User: The target is a NIPSNAP family protein from Bryobacterales: MLKKLLLASLLMTTMTFAADTRIYELRTYRTLDGRLDALMTRFRDHTLRLFEKHGMENLGYWVPEDQPNTLIYLLGHKSKEAGMKSWADFQKDTDWVKARTASEVSGKIVEKVDRVWLSPTDFSKMK

The starting binder is a nanobody: QVQLVETGGGLVQPGGSLRLSCAASGFISDEDILGWARQVPGKGLEWVSYIFPDGVTVYQDSVKGRFTISRDNAKSTVYLQMNSLKPEDTAVYYCATYKDLYGAELEPLSWGQGTQVTVSS

Backbone model:
């Protein structure tokens, strides 16, 4: 019984340390003037849940202090390849297409998207 | 930039069928997303269907099961087969090409001039 508990504990420990080399994706959305609130409403009401549905981990969402019409956020992925597949599946999800089109009844929201794929360094707390 | 021309519109009775074609005057990338939208009288422009590079199709709920989008990359052409047409399908139908904006948005590249579909008894 003790050996089985130690083996289970070691497996859980090794899985958390050995399996969790994530790739991160930093995304910057620039909205049209006056459209940031619509973007944030869409994220709050639909997008975060749909990211998780497709295997994209929500890690943080920020607005710059001195840069209007901008949302910056960080996603976690198992790998770059997995992240690219998650995006392909996400964009074809009818729930997403409905949410996006509904949010744009009053006009276009997003003017520009920048994306950076990131590997963690050995000195980052986030790995 | 390609020019897109829709054909196949017309007047049809409820329950009828039409096949829309959209021919490009230039190259359409195999990586482009293709789609149909419609301008319904008294309403704004609404999406109808998309077809993705891998052949996956997505439809607005009101047309699902009745409409079929397809593409022929060799002919730079997209089609919309419309069956079981209803008066509420009356609209100007536009084809379009889109580029994926990193999964977040579809960026329109080109639009056609439109073809009228009228469903009336």
């Amino acid at each position: 019984m003790l050996k089985k508990l130690l083996l289970a504990s070691l497996l859980m420990t090794t899985m958390t340390f050995a399996a969790d080399t994530r790739i991160y994706e930093l995304r910057t959305y620039r909205t049209l003037d006056g459209r940031l609130d619509a973007l944030m409403t869409r994220f709050r009401d639909h997008t975060l849940r749909l990211f998780e549905k497709h295997g994209m981990e929500n890690l943080g969402y920020w607005v710059p202090e001195d840069q209007p019409n901008t949302l910056i956020y960080l996603l976690g992925h198992k790998s770059k390849e997995a992240g690219m597949k998650s995006w392909a599946d996400f964009q074809k999800d009818t729930d997403w297409v409905k949410a996006r089109t509904a949010s744009e009844v009053s006009g276009k929201i997003v003017e520009k998207v920048d994306r950076v794929w990131l590997s963690p360094t050995d000195f980052s707390k986030m790995k | 930039q390609v020019q897109l021309v829709e054909t196949g519109g017309g007047l049809v009775q409820p329950g009828g069928s039409l096949r829309l074609s959209c021919a490009a005057s230039g190259f359409i990338s195999d990586e482009d997303i293709l789609g149909w939208a419609r301008q319904v009288p008294g309403k704004g422009l609404e999406w109808v269907s998309y077809i993705f590079p891998d052949g996956v199709t997505v439809y607005q709920d009101s047309v699902k099961g009745r409409f079929t989008i397809s593409r022929d990359n060799a002919k730079s052409t997209v089609y919309l087969q419309m069956n079981s047409l209803k008066p509420e399908d009356t609209a100007v139908y536009y084809c379009a090409t889109y580029k994926d904006l990193y999964g977040a948005e579809l960026e329109p590249l080109s639009w056609g001039q439109g073809t009228q579909v009228t469903v009336s008894s």

Where do they meet?

Model: All structures and outcomes here come from computation rather than measurement. Numbering is sequential along each chain, not an antibody scheme. The binder's CDR2 lies against the target's helical Gln91 and Lys92, while CDR3 reaches target Arg42 and the strand residues Arg27, Tyr29, Val113 and Arg115. Each variant is made from and compared with the reference, the best design so far.

User: What about histidine in place of Gly103 with valine in place of Ala104?

Model: In CDR3, Gly103 grazes target Trp87, Phe90, Gln91 and Trp96, and Ala104 rests on target Tyr29. The calculation disfavors the pair. Histidine meets target Trp87 and Gln91, and valine meets Tyr29, Trp87 and Trp96. The added bulk may crowd this aromatic patch.

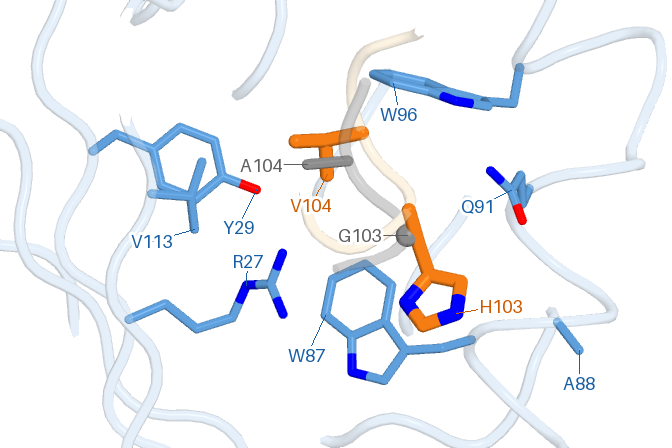
Binder His103 and Val104 near target Tyr29, Trp87 and Trp96, with old side chains gray, new ones orange and target residues blue. These views use one predicted model apiece and draw its polar contacts as dashes; the description keeps to bonds found in a majority of the models.

User: Glycine in place of Asp54?

Model: This CDR2 aspartate forms a salt bridge with target Lys92. The variant is disfavored. Glycine makes no lasting contact, and binder Val56 and Asp100 lose target Lys92 and Gln91, respectively, so the bridge may steady its surroundings.

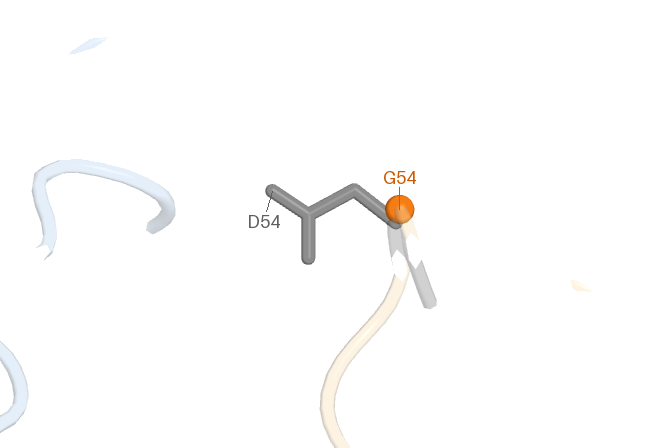
Glycine in place of binder Asp54, with the old binder laid onto the new pose.

User: Methionine in place of Phe52 with aspartate in place of Glu105?

Model: Phe52 in CDR2 lies against target Gln91 and Lys92. Glu105 in CDR3 pairs with target Arg42, touches Val110 and sits near the target's like-charged Glu104. The calculation strongly disfavors this variant. No reliable placement emerges, and neither replacement can be blamed alone.

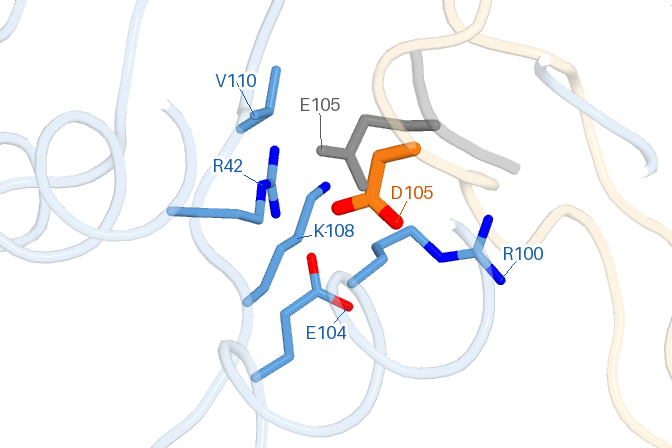
Aspartate in place of binder Glu105, with target Arg42, Glu104 and Val110.

User: Tryptophan in place of Asp54?

Model: This removes the charged partner of target Lys92, and it is disfavored. Tryptophan covers target Gln91 and Lys92, while binder Phe52 leaves them for target Val97. Bulk apparently cannot substitute for the salt bridge.

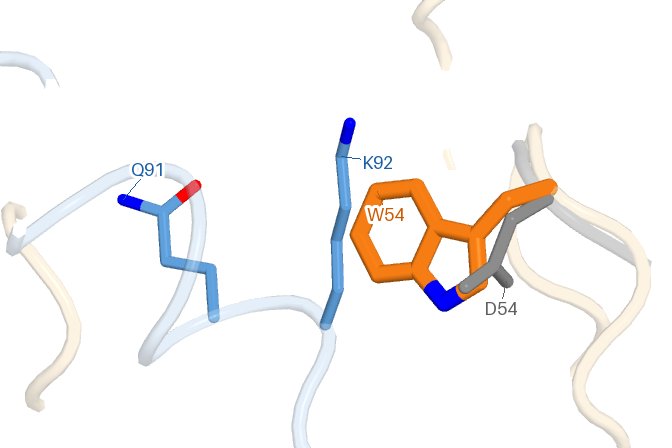
Tryptophan in place of binder Asp54 near target Gln91 and Lys92, with the old binder superimposed.

User: Glutamine in place of Glu105?

Model: Glutamate sits near both the target's positive Arg42 and its negative Glu104. The calculation disfavors the neutral replacement. Glutamine hydrogen-bonds to the backbone of target Val110 but loses the salt bridge, suggesting that the attraction outweighs the repulsion.

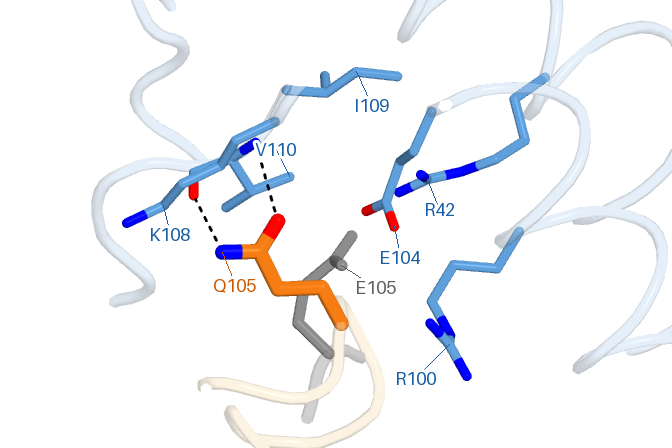
Glutamine in place of binder Glu105, with target Arg42, Glu104 and Val110.

User: Glutamate in place of Leu101?

Model: This CDR3 leucine only brushes target Arg27 and Val113. The variant is strongly disfavored and has no dependable binding position. Partly burying a charge beside the valine may be costly.

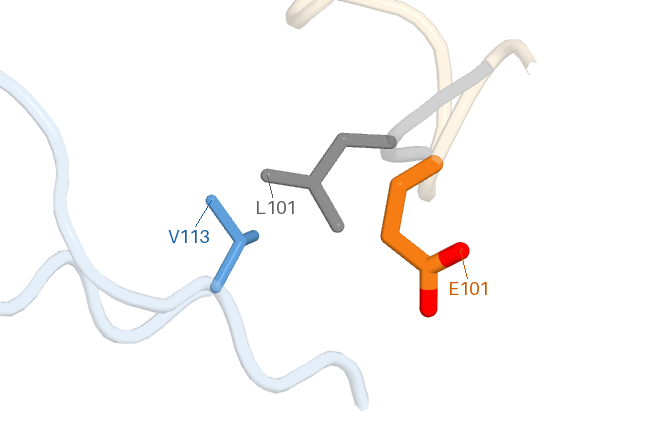
Glutamate in place of binder Leu101, with target Val113.

User: Glutamine in place of Tyr102?

Model: Tyr102 in CDR3 makes a backbone hydrogen bond to target Arg27 and lies against Val113 and Arg115. The calculation rates the variant about level, so the reference stays. Glutamine keeps the Arg27 bond and Val113 contact and bonds to that valine's backbone, perhaps offsetting the lost ring.

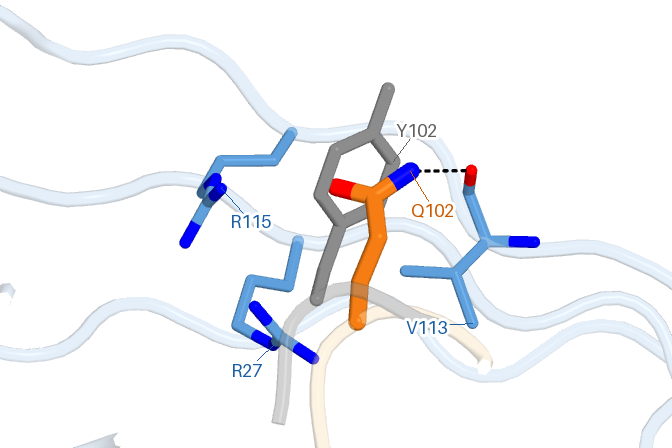
Glutamine in place of binder Tyr102, with target Arg27, Val113 and Arg115.

User: Methionine in place of Gly103 with tyrosine in place of Glu107?

Model: In CDR3, Gly103 skims the target's aromatic patch, and Glu107 just reaches target Lys108. The pair is strongly disfavored. Its placement is too uncertain for contacts to explain why.

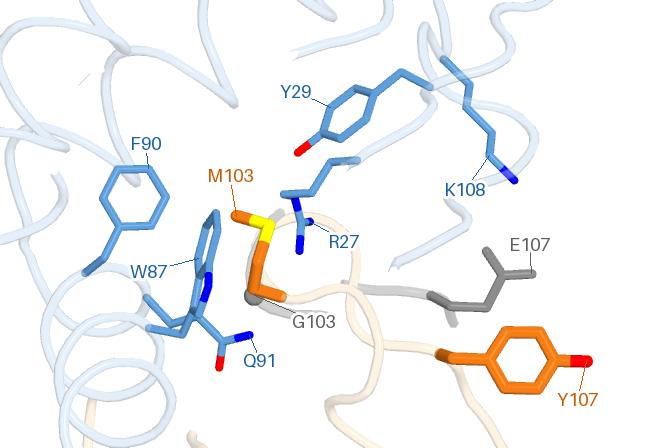
Binder Met103 and Tyr107 replacing glycine and glutamate, with target Trp87, Phe90 and Lys108.

User: Tryptophan in place of Ala104?

Model: The alanine touches target Tyr29. The calculation disfavors this replacement. Tryptophan meets target Trp87 instead and the binder sits differently, probably because the original arrangement lacks room for it.

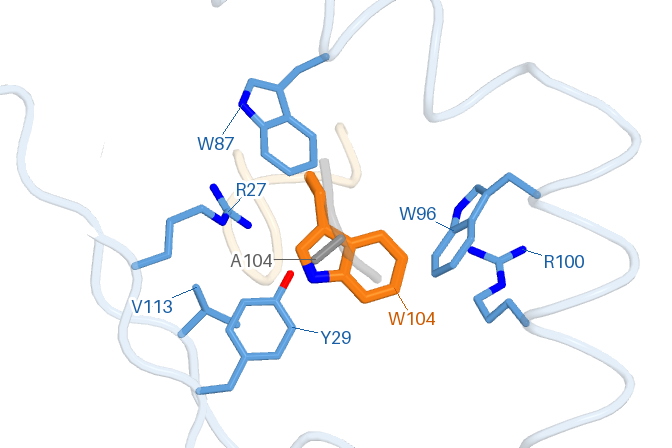
Tryptophan in place of binder Ala104, with target Tyr29, Trp87 and Trp96.

User: Isoleucine in place of Val58?

Model: Val58 in CDR2 leans on target Lys92. This variant is favored and becomes the reference. Isoleucine keeps that contact and reaches target Thr94. The extra carbon may fill spare space, although framework Trp47 loses target Thr101 and framework Asp61 loses its salt bridge to target Lys98.

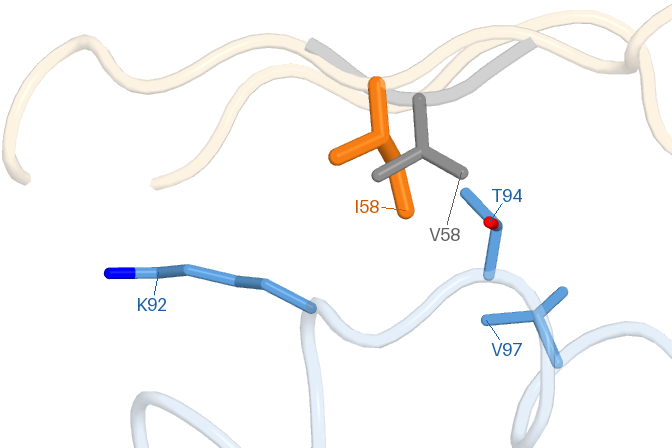
Isoleucine in place of binder Val58, with target Lys92, Thr94 and Val97.

User: Serine in place of Asp100?

Model: This CDR3 aspartate hydrogen-bonds to target Gln91. The calculation favors serine, which joins Ile58 in the reference. The bond persists, and binder Leu106 regains contact with target Arg100. A neutral glutamine needs no charged partner, so a hydroxyl may do the job while shedding water more easily.

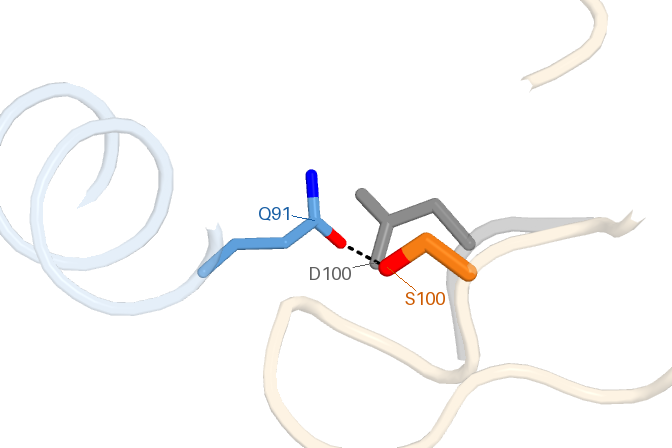
Serine in place of binder Asp100, with target Gln91.

User: Proline in place of Ala104?

Model: In the current reference, Ala104 touches target Trp87 and makes a backbone hydrogen bond to Trp96. Proline is strongly disfavored. It keeps both and adds target Phe90, so contacts do not explain the result. Its rigid ring may strain the loop.

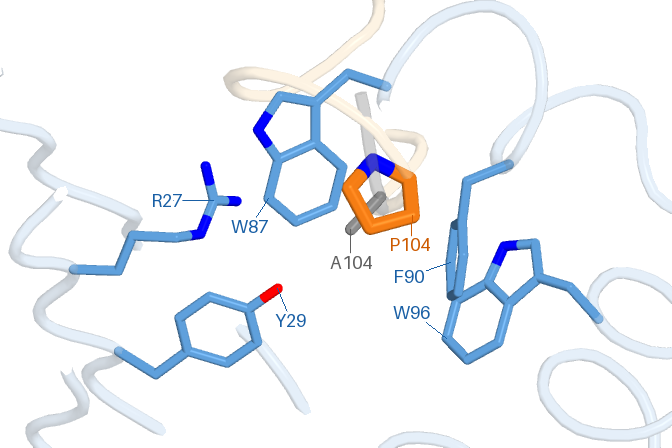
Proline in place of binder Ala104, with target Trp87, Phe90 and Trp96.

User: Arginine in place of Phe52 with aspartate in place of Tyr102?

Model: Phe52 covers target Gln91 and Lys92, while Tyr102 bonds to target Arg27 and now spans Val113, Asp114 and Arg115. The calculation strongly disfavors the pair and cannot place it reliably. Repulsion from target Lys92 and Asp114, respectively, could contribute, but the effects are inseparable.

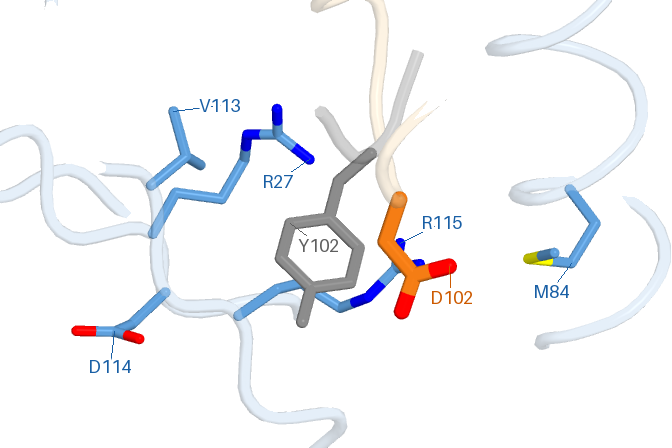
Aspartate in place of binder Tyr102, laid onto the earlier pose, with target Arg27, Asp114 and Arg115.

User: Glutamine in place of Tyr50?

Model: This CDR2 tyrosine now hydrogen-bonds to target Arg100. The replacement is disfavored. Glutamine only grazes target Val97 and Arg100, and is probably too short to keep the bond.

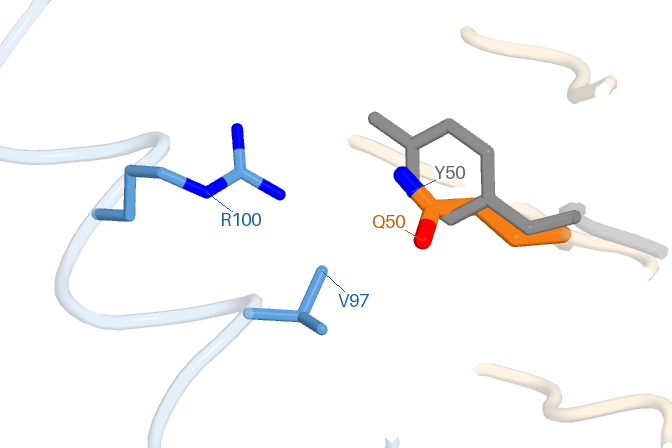
Glutamine in place of binder Tyr50, with target Val97 and Arg100.

User: Leucine in place of Ile33?

Model: Ile33 in CDR1 makes glancing contact with target Gln91. The calculation disfavors leucine. Its contact is equally faint, so the interface offers no explanation.

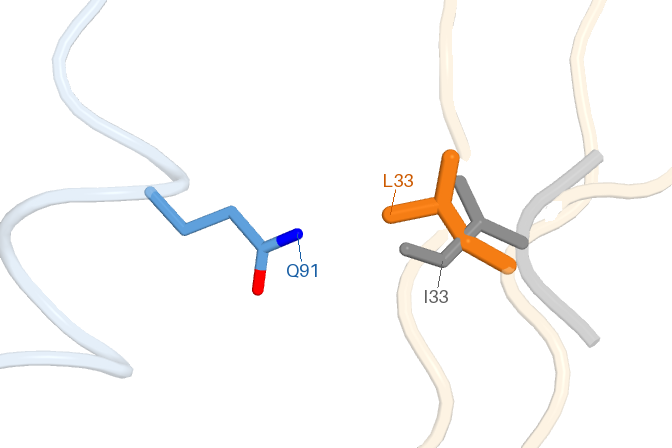
Leucine in place of binder Ile33, with target Gln91.

User: Isoleucine in place of Tyr102?

Model: The tyrosine bonds to target Arg27 and lies along Val113, Asp114 and Arg115. This variant is disfavored. Isoleucine keeps those contacts, but binder Leu101 and Leu106 lose target Val113 and Arg100, respectively. Branching next to the backbone, absent in tyrosine and glutamine, may shift the loop.

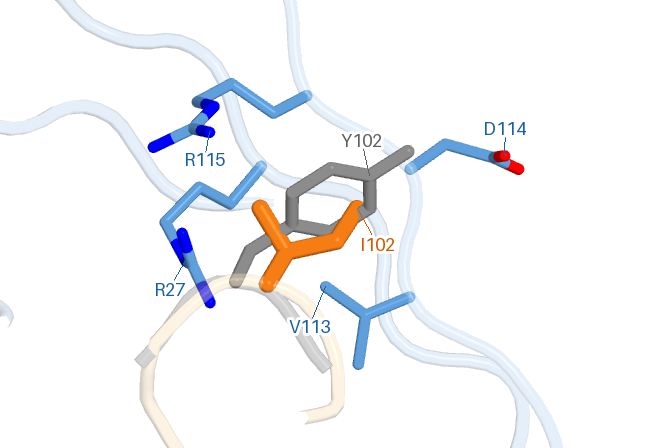
Isoleucine in place of binder Tyr102, with target Arg27, Val113, Asp114 and Arg115.

User: Glycine in place of Ala104 with aspartate in place of Glu105?

Model: Ala104 contacts target Trp87 and Trp96, and Glu105 contacts target Arg42 and Val110. The calculation favors the pair, making it the reference. Glycine keeps the backbone bond to Trp96, aspartate keeps glutamate's partners and adds target Arg100, and binder Leu101 gains a backbone hydrogen bond to target Arg27. Smaller residues may let the loop settle closer, though neither earns the credit alone. Aspartate also appears in the strongly disfavored Met52 variant, so its context seems to matter.

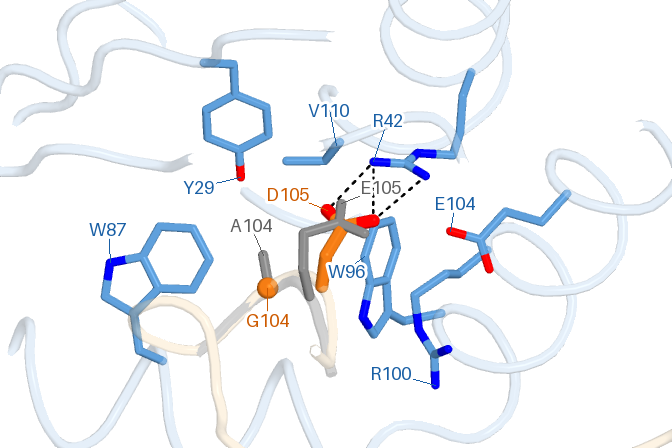
Binder Gly104 and Asp105 replacing alanine and glutamate, with target Arg42, Trp96, Arg100 and Val110.

User: Which design is best overall?

Model: The one carrying Ile58, Ser100, Gly104 and Asp105: QVQLVETGGGLVQPGGSLRLSCAASGFISDEDILGWARQVPGKGLEWVSYIFPDGVTIYQDSVKGRFTISRDNAKSTVYLQMNSLKPEDTAVYYCATYKSLYGGDLEPLSWGQGTQVTVSS

The calculation strongly favors it over the start and predicts its interface with confidence.

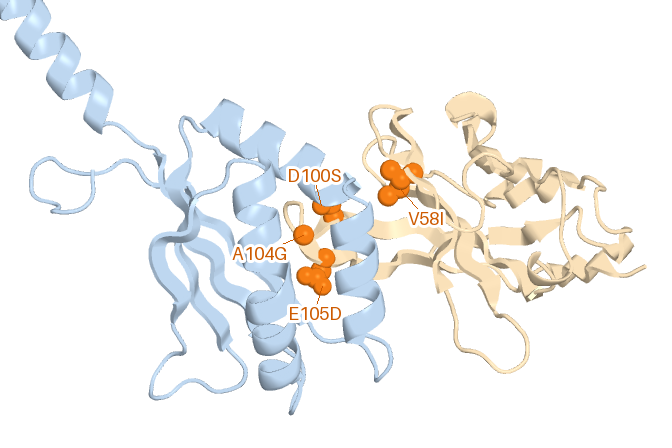
The final complex, with the target pale blue, the binder pale orange and changed side chains as orange spheres.

User: What does this target want from a binder?

Model: In CDR2, the predictions favor surrounding target Lys92 with an acid at binder position 54 and nonpolar Phe52, Val56 and Ile58. Framework Trp47 adds contact with target Val97 and Thr101.

In CDR3, they favor a small neutral hydrogen-bonding residue at 100 for target Gln91. Leucine at 101 and tyrosine at 102 make backbone bonds to target Arg27 and cover Val113, with glutamine tolerated at 102. Binder position 104 is best kept small beside target Trp96, and 105 acidic for target Arg42. Binder Leu106 rests on target Arg100, and binder Glu107 pairs with target Lys108.

The predictions argue against removing the binder's acids at 54 or 105, and against glutamate at 101, isoleucine at 102, bulk or proline at 104, glutamine at 50 and leucine at 33. Replacing Phe52 or enlarging Gly103 also looks unfavorable, though that evidence comes only from paired replacements.